# A minibinder for a Helicobacter transcriptional repressor

Target, a transcriptional repressor from an unclassified Helicobacter (possibly one domain of it): MIIRRWVVSKAVFTEILKEKKLKITPQRIAILEELEKNGHSSVDDIFNRIKPKVPSVSLATVYKNILTLQSVNILKSVKTPTHKQKYEINIKPHVHLFCKICENLEDFAIDTKEFQEYCRKQSSYHCIEEVSVLLTGICKKCAK

Starting minibinder, 63 residues: SNYVEKFEGLHAFDTKEELNEKLEEVKELEESGEVRYERVDYDWDDEDEKWFLYVMGRVRRNQ

In silico complex, binder last:
Amino acid sequence: MIIRRWVVSKAVFTEILKEKKLKITPQRIAILEELEKNGHSSVDDIFNRIKPKVPSVSLATVYKNILTLQSVNILKSVKTPTHKQKYEINIKPHVHLFCKICENLEDFAIDTKEFQEYCRKQSSYHCIEEVSVLLTGICKKCAK
Amino acid sequence: SNYVEKFEGLHAFDTKEELNEKLEEVKELEESGEVRYERVDYDWDDEDEKWFLYVMGRVRRNQ
């Protein structure tokens, strides 16, 4: 298991925030670190995980910062059939596998850039900035 | 239960008075039984110089 050190994670996330012209705050760093560690997470899950690290943080502040990070494409929303909205760090192209039985959501590393370019060429758009793919099925555990 | 549709939202206000007016609306909706709030939380944001109100809960299904 590779364990990221606080200094290394902070340097990476501070550069990301700097490039997007956002203030570097403890709550933004904590949000990004938790999402990197735990993957797609809801606002409530993120808040509960960072509260011990940033005791003064409020749920309102966490959600406001998530939306700010999303507005500059550092985070993206994860589309699932469930009611609970989840977020993830906007990283390398991948797709999501959703099990309709246990509702587990897992990442499947796939390069979607060729598909994205194909879609651009077939569309009336000048550019396509993002593609999001959800694969719904039954995981091996739930298949029996 | 009739409270099946989940919602989550964030509201922004320039003044505490505007926030308080919204909080009264939240109270009225809960007292009427239209909404069951699970989270109601607010804070001042120095960066945007605004009050933010986070709400999460469930809405009663119309019959």
């Amino acid at each position: 298991m590779i364990i990221r050190r606080w200094v290394v994670s902070k340097a990476v996330f501070t550069e990301i925030l700097k490039e997007k012209k956002l203030k570097i705050t403890p709550q933004r760093i904590a949000i990004l670190e938790e999402l990197e560690k735990n993957g797609h997470s809801s606002v409530d899950d993120i808040f509960n995980r960072i509260k011990p690290k940033v005791p003064s943080v409020s749920l309102a502040t966490v959600y406001k910062n998530i939306l700010t990070l999303q507005s500059v494409n550092i985070l993206k929303s994860v589309k699932t059939p469930t009611h609970k909205q989840k977020y993830e760090i906007n990283i390398k192209p991948h797709v999501h596998l959703f099990c309709k039985i246990c509702e587990n959501l897992e990442d499947f590393a796939i390069d979607t850039k060729e598909f994205q370019e194909y879609c651009r060429k077939q569309s009336s758009y000048h550019c396509i900035e993002e593609v999001s793919v959800l694969l719904t099925g039954i995981c091996k555990k739930c298949a029996k | 239960s009739n409270y099946v549709e989940k919602f989550e939202g964030l509201h922004a206000f320039d003044t505490k008075e505007e926030l308080n007016e919204k909080l009264e609306e939240v109270k009225e909706l809960e007292e009427s039984g239209e909404v069951r709030y699970e989270r109601v939380d607010y804070d001042w944001d120095d960066e945007d110089e605004k009050w933010f109100l986070y709400v999460m809960g469930r809405v009663r299904r119309n019959q």

## The site

The binder lays three strands against a target helix bearing Leu59, Ala60, Thr61, Tyr63, Lys64 and Leu67, with Ser58 just before it. Charged target residues flank this patch: Asp44 pairs with binder Arg39, while Arg28 and Lys64 meet an acidic stretch of the binder.

All structures and binding effects here are computed, not measured, and may be mistaken. Each trial makes one change to the incumbent, the best design so far, and is judged against it.

## The strands and the target's Asp44

Trial 1 makes R39K on the binder's second strand, where arginine forms a salt bridge with target Asp44 and rests against Leu59. The change is predicted to be neutral, and Arg39 stays. Lysine keeps the same contacts, probably because it also offers a positive charge on a long, flexible chain.

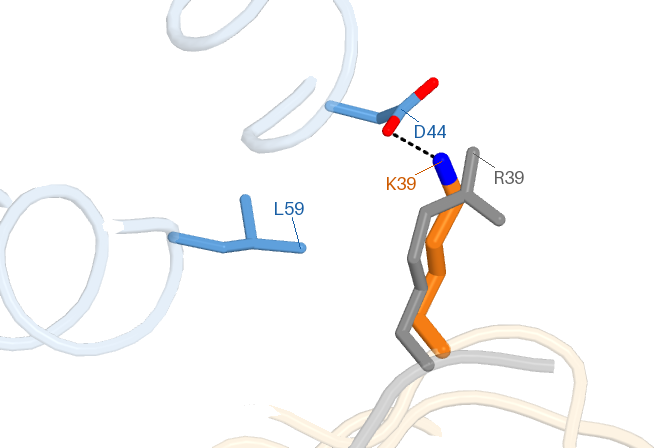
R39K beside target Asp44 and Leu59, with the old side chain in gray, the new one in orange and target residues in blue. These views use one predicted model apiece and draw its polar contacts as dashes; the text goes by what most predictions agree on, which may be fewer bonds.

Trial 2, F52L, alters a third-strand phenylalanine that lies against target Lys64. The result is a predicted gain, and this design becomes the incumbent. Leu52 still meets Lys64 and also reaches target Ala60. A smaller, branched hydrophobic group may settle against this part of the helix more easily than a flat ring.

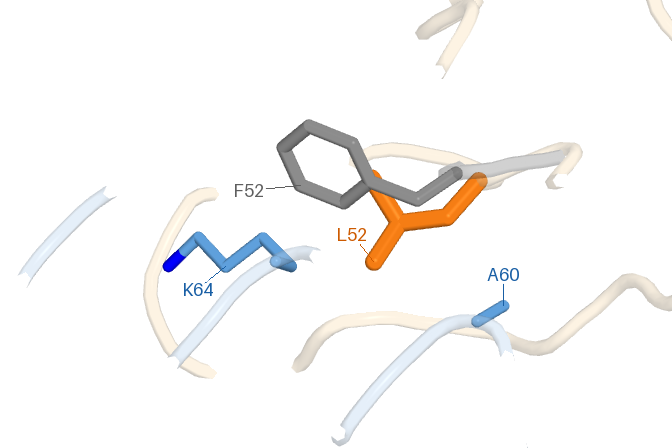
F52L with target Ala60 and Lys64.

In trial 3, G9Y replaces a first-strand glycine that only grazes target Tyr63. The calculation strongly disfavors it, so Gly9 remains. Tyr9 makes hardly any contact with Tyr63 either, leaving the loss unexplained by the contacts. One possibility is that the bulky ring disturbs the binder's own structure.

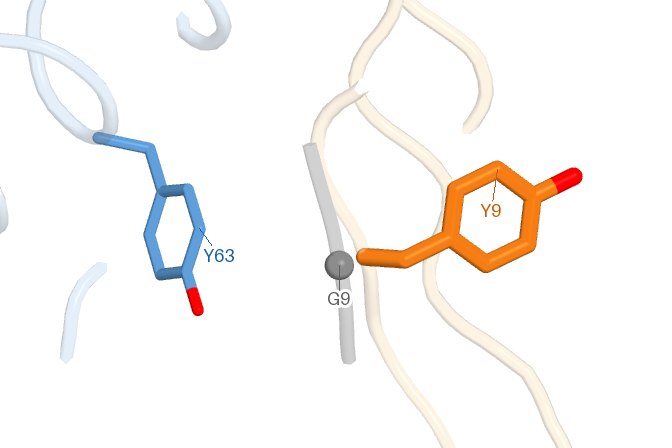
G9Y near target Tyr63.

Trial 4 introduces M56R on the third strand, where methionine makes only glancing contact with target Asp44. This is predicted to be beneficial and is carried forward with Leu52. Arg56 forms a salt bridge with Asp44. The likely advantage is that a nonpolar side chain near a carboxylate gives way to one with the charge and reach to pair with it.

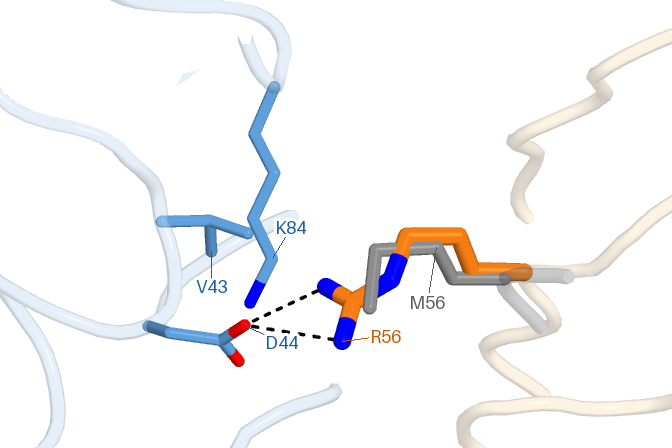
M56R with target Val43, Asp44 and Lys84.

Trial 5 repeats R39K, now with Arg56 present; Arg39 still contacts target Asp44 and Leu59. The model finds binding about equally likely, and the incumbent stands. This time lysine touches Leu59 but makes no salt bridge. Arg56 may satisfy Asp44 well enough to make the bridge from position 39 dispensable.

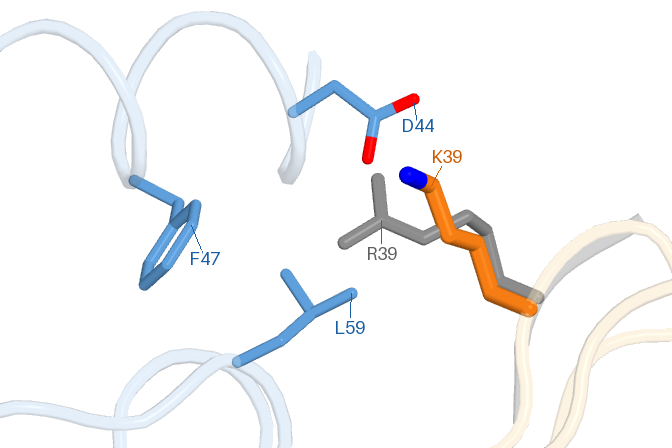
R39K with target Asp44, Phe47 and Leu59.

## The binder's helix and the strand beside target Tyr63

Trial 6 places E17A in the binder's helix, at a glutamate with no lasting contact with the target. There is no predicted gain or loss, and the change is not kept. Alanine makes no steady contact either, as expected for a position away from the interface.

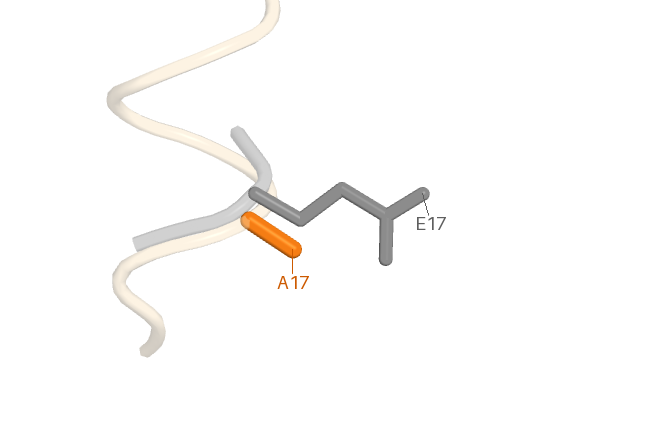
E17A, with no target residue near enough to draw.

Trial 7, L10A, shortens a first-strand leucine that nestles against target Tyr63, Lys64 and Leu67. A large predicted loss follows, and leucine stays. Ala10 reaches only Tyr63. A methyl group probably leaves too much of this nonpolar surface uncovered, including the hydrocarbon stem of Lys64.

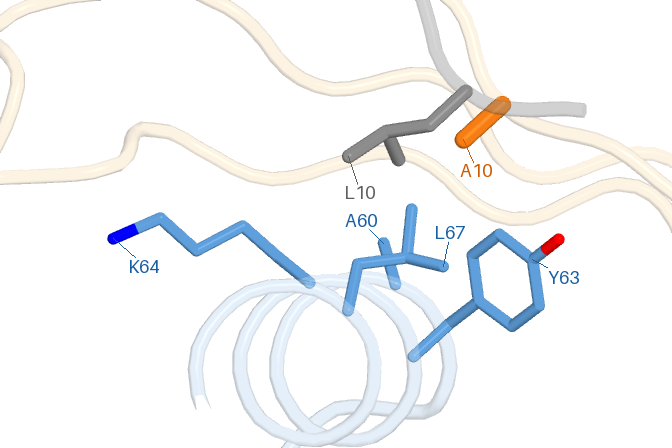
L10A with target Ala60, Tyr63, Lys64 and Leu67.

Trial 8 exchanges that leucine, with the same contacts, for its isomer through L10I. The calculation has no clear preference, so Leu10 is retained. Isoleucine touches target Tyr63 and Lys64 but misses Leu67, and binder Leu52 loses touch with target Ala60. Similar hydrophobic volume appears to matter more here than any one of these contacts.

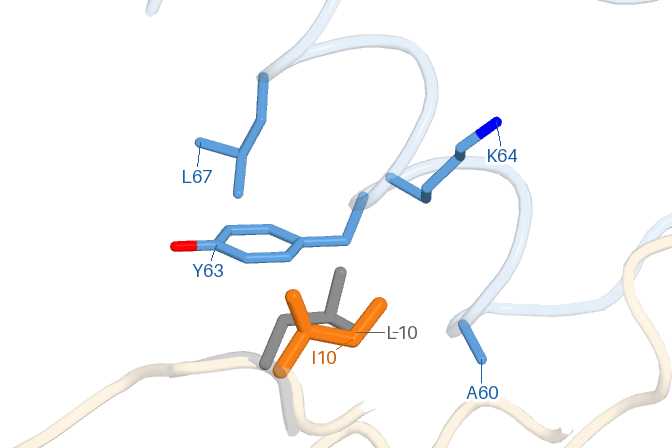
L10I with target Ala60, Tyr63, Lys64 and Leu67.

In trial 9, G9D puts an acid in place of the glycine that skims target Tyr63. It is predicted to be neutral and is not adopted. Asp9 has equally little contact with Tyr63. Glycine is evidently not required, which suggests that the trouble with tyrosine lies in its size or aromatic character.

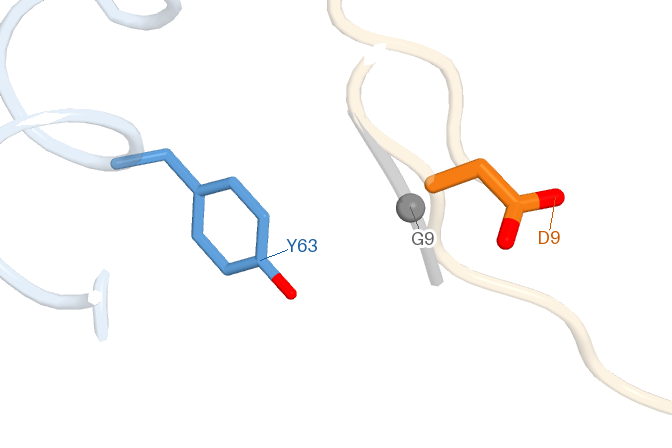
G9D near target Tyr63.

## The acidic positions

Trial 10 makes E47F in the binder loop after the second strand, where glutamate forms salt bridges with target Arg28 and Lys64. The variant is far less likely to bind, by the model, and is set aside. It cannot be placed reliably on the target, so its contacts are unknown. Removing the acid from a positively charged patch is the probable cause, though the added ring could also contribute.

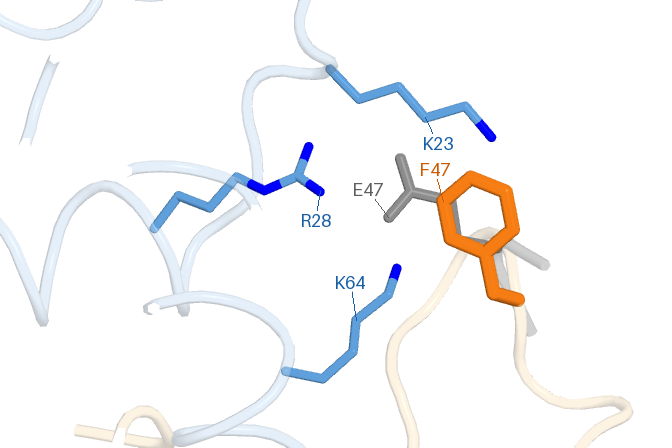
E47F laid onto the earlier design's pose, with target Lys23, Arg28 and Lys64.

Trial 11, E8R, reverses the charge of a first-strand glutamate that leans on target Tyr63. The change is predicted to be deleterious, and Glu8 stays. Arginine also touches Tyr63, so the contacts offer no explanation. The glutamate's charge or shorter length may suit these surroundings better.

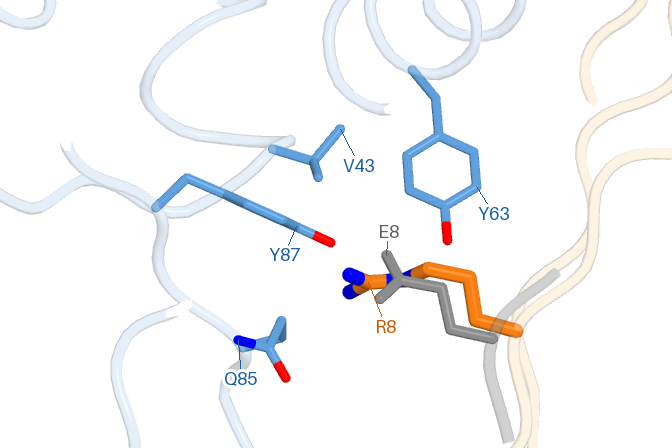
E8R with target Val43, Tyr63, Gln85 and Tyr87.

Trial 12 brings D43H to the second strand, where aspartate sits against target Ser58 and hydrogen bonds to Ser58 and Thr61. It is heavily disfavored by the calculation and is dropped. His43 still touches Ser58 but loses the hydrogen bonds. Elsewhere, binder Leu10 and Leu52 gain contact with target Ala60 and Thr61 respectively, while binder Asp45 no longer lies against target Lys64. The ring may be too large for the start of the helix, shifting the sheet.

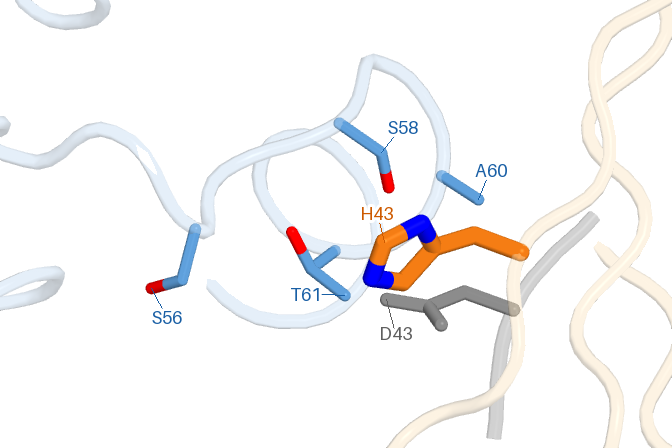
D43H with target Ser56, Ser58, Ala60 and Thr61.

In trial 13, E8M swaps the glutamate beside target Tyr63 for an uncharged, flexible chain. The outcome is a predicted loss, leaving the incumbent in place. Met8 keeps Tyr63 and adds target Gln85, so wider contact is not enough. Together with E8R, this suggests a preference for the carboxylate, although the incumbent shows no specific polar partner for it.

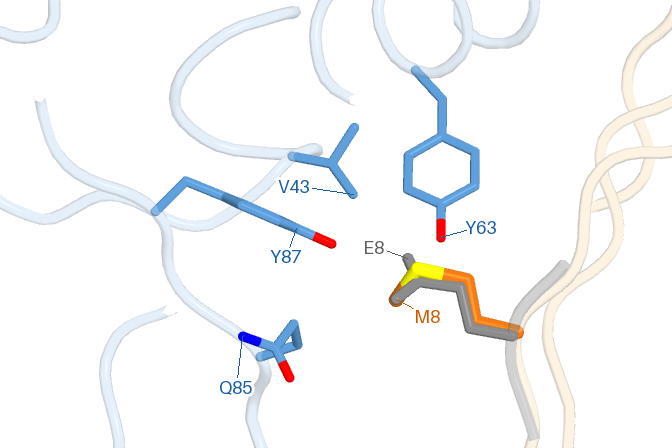
E8M with target Val43, Tyr63, Gln85 and Tyr87.

Trial 14, D43Y, replaces the aspartate hydrogen bonded to target Ser58 and Thr61. By the model, binding becomes much less likely, and Asp43 remains. Tyrosine touches those residues but hydrogen bonds to the backbone of target Ser56 instead. Binder Glu8 gains a hydrogen bond to target Tyr87 and binder Leu10 reaches target Ala60, but binder Glu47 loses its salt bridge with target Arg28. As with histidine, a ring seems to force a rearrangement that the new contacts do not repay.

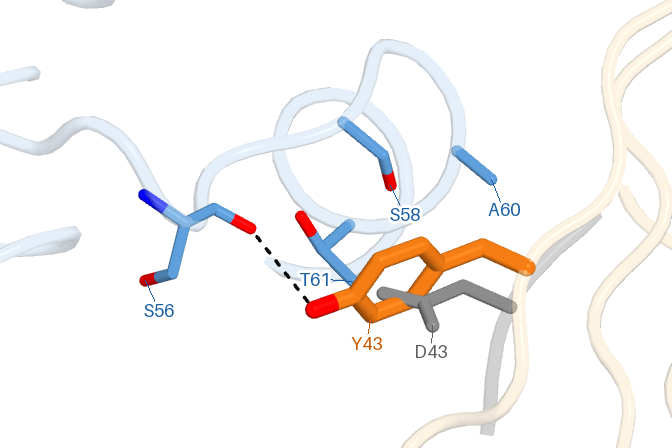
D43Y with target Ser56, Ser58, Ala60 and Thr61.

## The sheet along the target helix

Trial 15 makes L10Y at the leucine covering target Tyr63, Lys64 and Leu67. This is predicted to be strongly deleterious and is not kept. Tyrosine touches the same residues, so the list of partners does not account for the loss. Taken with alanine and isoleucine, it points to a space suited to a medium-sized aliphatic group.

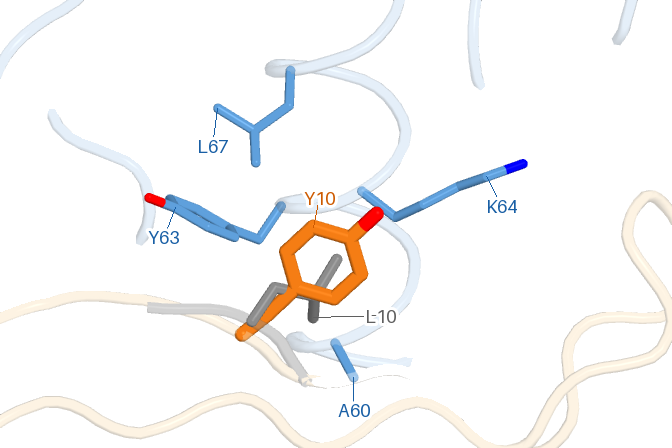
L10Y with target Ala60, Tyr63, Lys64 and Leu67.

In trial 16, D43S substitutes a hydroxyl for the carboxylate that bonds to target Ser58 and Thr61. The predicted effect is neutral, and the incumbent keeps aspartate. Ser43 hydrogen bonds only to Ser58, while binder Leu52 picks up contact with target Thr61. Across the variants at this position, small size and a bond to Ser58 appear more important than negative charge.

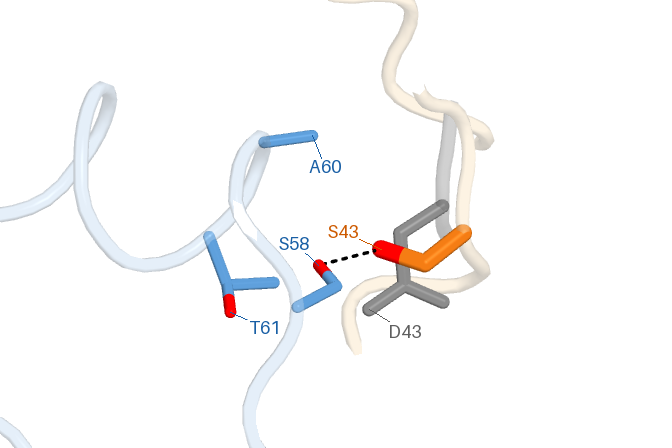
D43S with target Ser58, Ala60 and Thr61.

Trial 17, R39F, replaces the arginine that pairs with target Asp44 and lies along Leu59. The calculation disfavors it, and Arg39 stays. Phe39 keeps Leu59 without the salt bridge, and binder Asp41 no longer fits snugly against Leu59. Lysine loses the same bridge in trial 5 at no clear cost, so the likelier causes are the missing positive charge near Asp44 or a rigid ring unsettling Asp41.

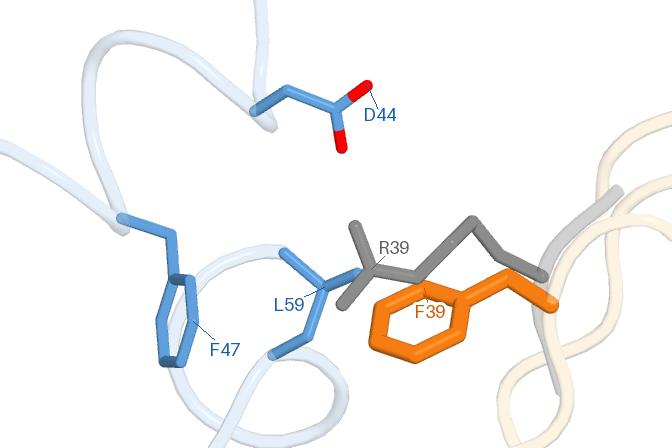
R39F with target Asp44, Phe47 and Leu59.

Trial 18 introduces Y54D on the third strand, where tyrosine spreads across target Leu59, Ala60 and Tyr63. The predicted loss is large, and Tyr54 is retained. The variant has no dependable modelled placement from which to read contacts. Aspartate probably both removes a broad packing surface and brings a charge against a largely nonpolar patch.

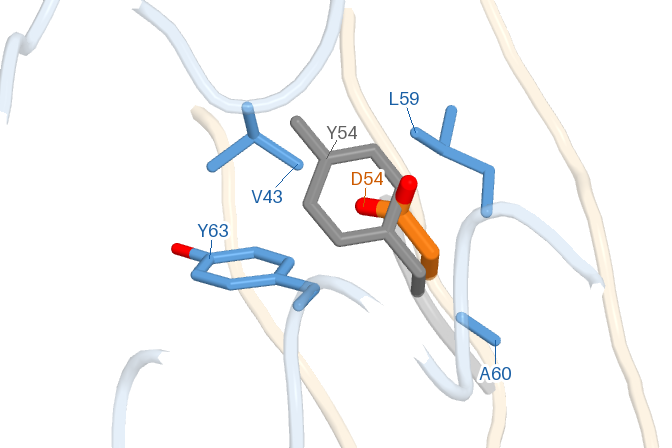
Y54D with target Val43, Leu59, Ala60 and Tyr63.

## The whole interface

The best design carries F52L and M56R and is far more likely to bind, by the model, than the starting design.

Its sequence: SNYVEKFEGLHAFDTKEELNEKLEEVKELEESGEVRYERVDYDWDDEDEKWLLYVRGRVRRNQ

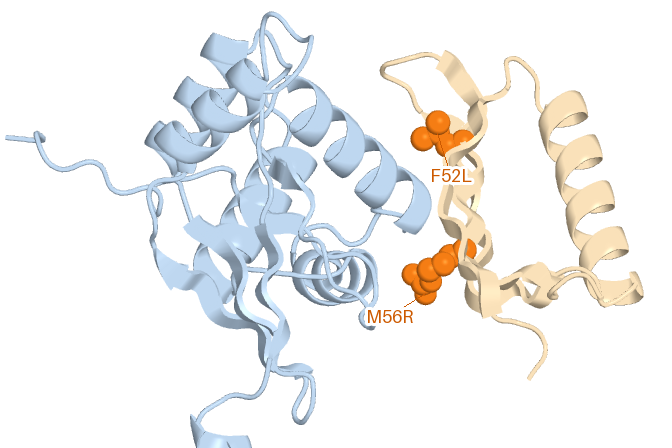
The whole final complex, with the target in pale blue, the binder in pale orange and the side chains that differ from the start as orange spheres.

The predictions favor a closely fitted hydrophobic center. Binder Tyr54 covers target Leu59, Ala60 and Tyr63, and binder Leu52 suits target Ala60 and Lys64 better than phenylalanine does. Binder position 10 calls for leucine or isoleucine against target Tyr63 and Lys64.

Around that center, they favor complementary polar groups. Target Asp44 is best met by binder Arg56, with arginine or lysine at position 39. Target Arg28 and Lys64 pair with binder Glu47. Binder position 43 suits a small hydrogen-bonding residue, aspartate or serine, beside target Ser58, and position 8 prefers glutamate to arginine or methionine. Other modelled contacts remain untested: binder Asp45 and Asp48 pair with target Lys64, binder Asp41 bonds to the backbone of target Leu59 and Ala60, and binder Lys6 to that of target His83.

By these predictions, the things to avoid in the binder are rings at positions 9, 10, 39, 43 and 47, alanine at position 10, and a short acid in place of Tyr54. Added contacts alone do not earn a predicted gain; the side chain's size and charge also have to suit the target surface it faces.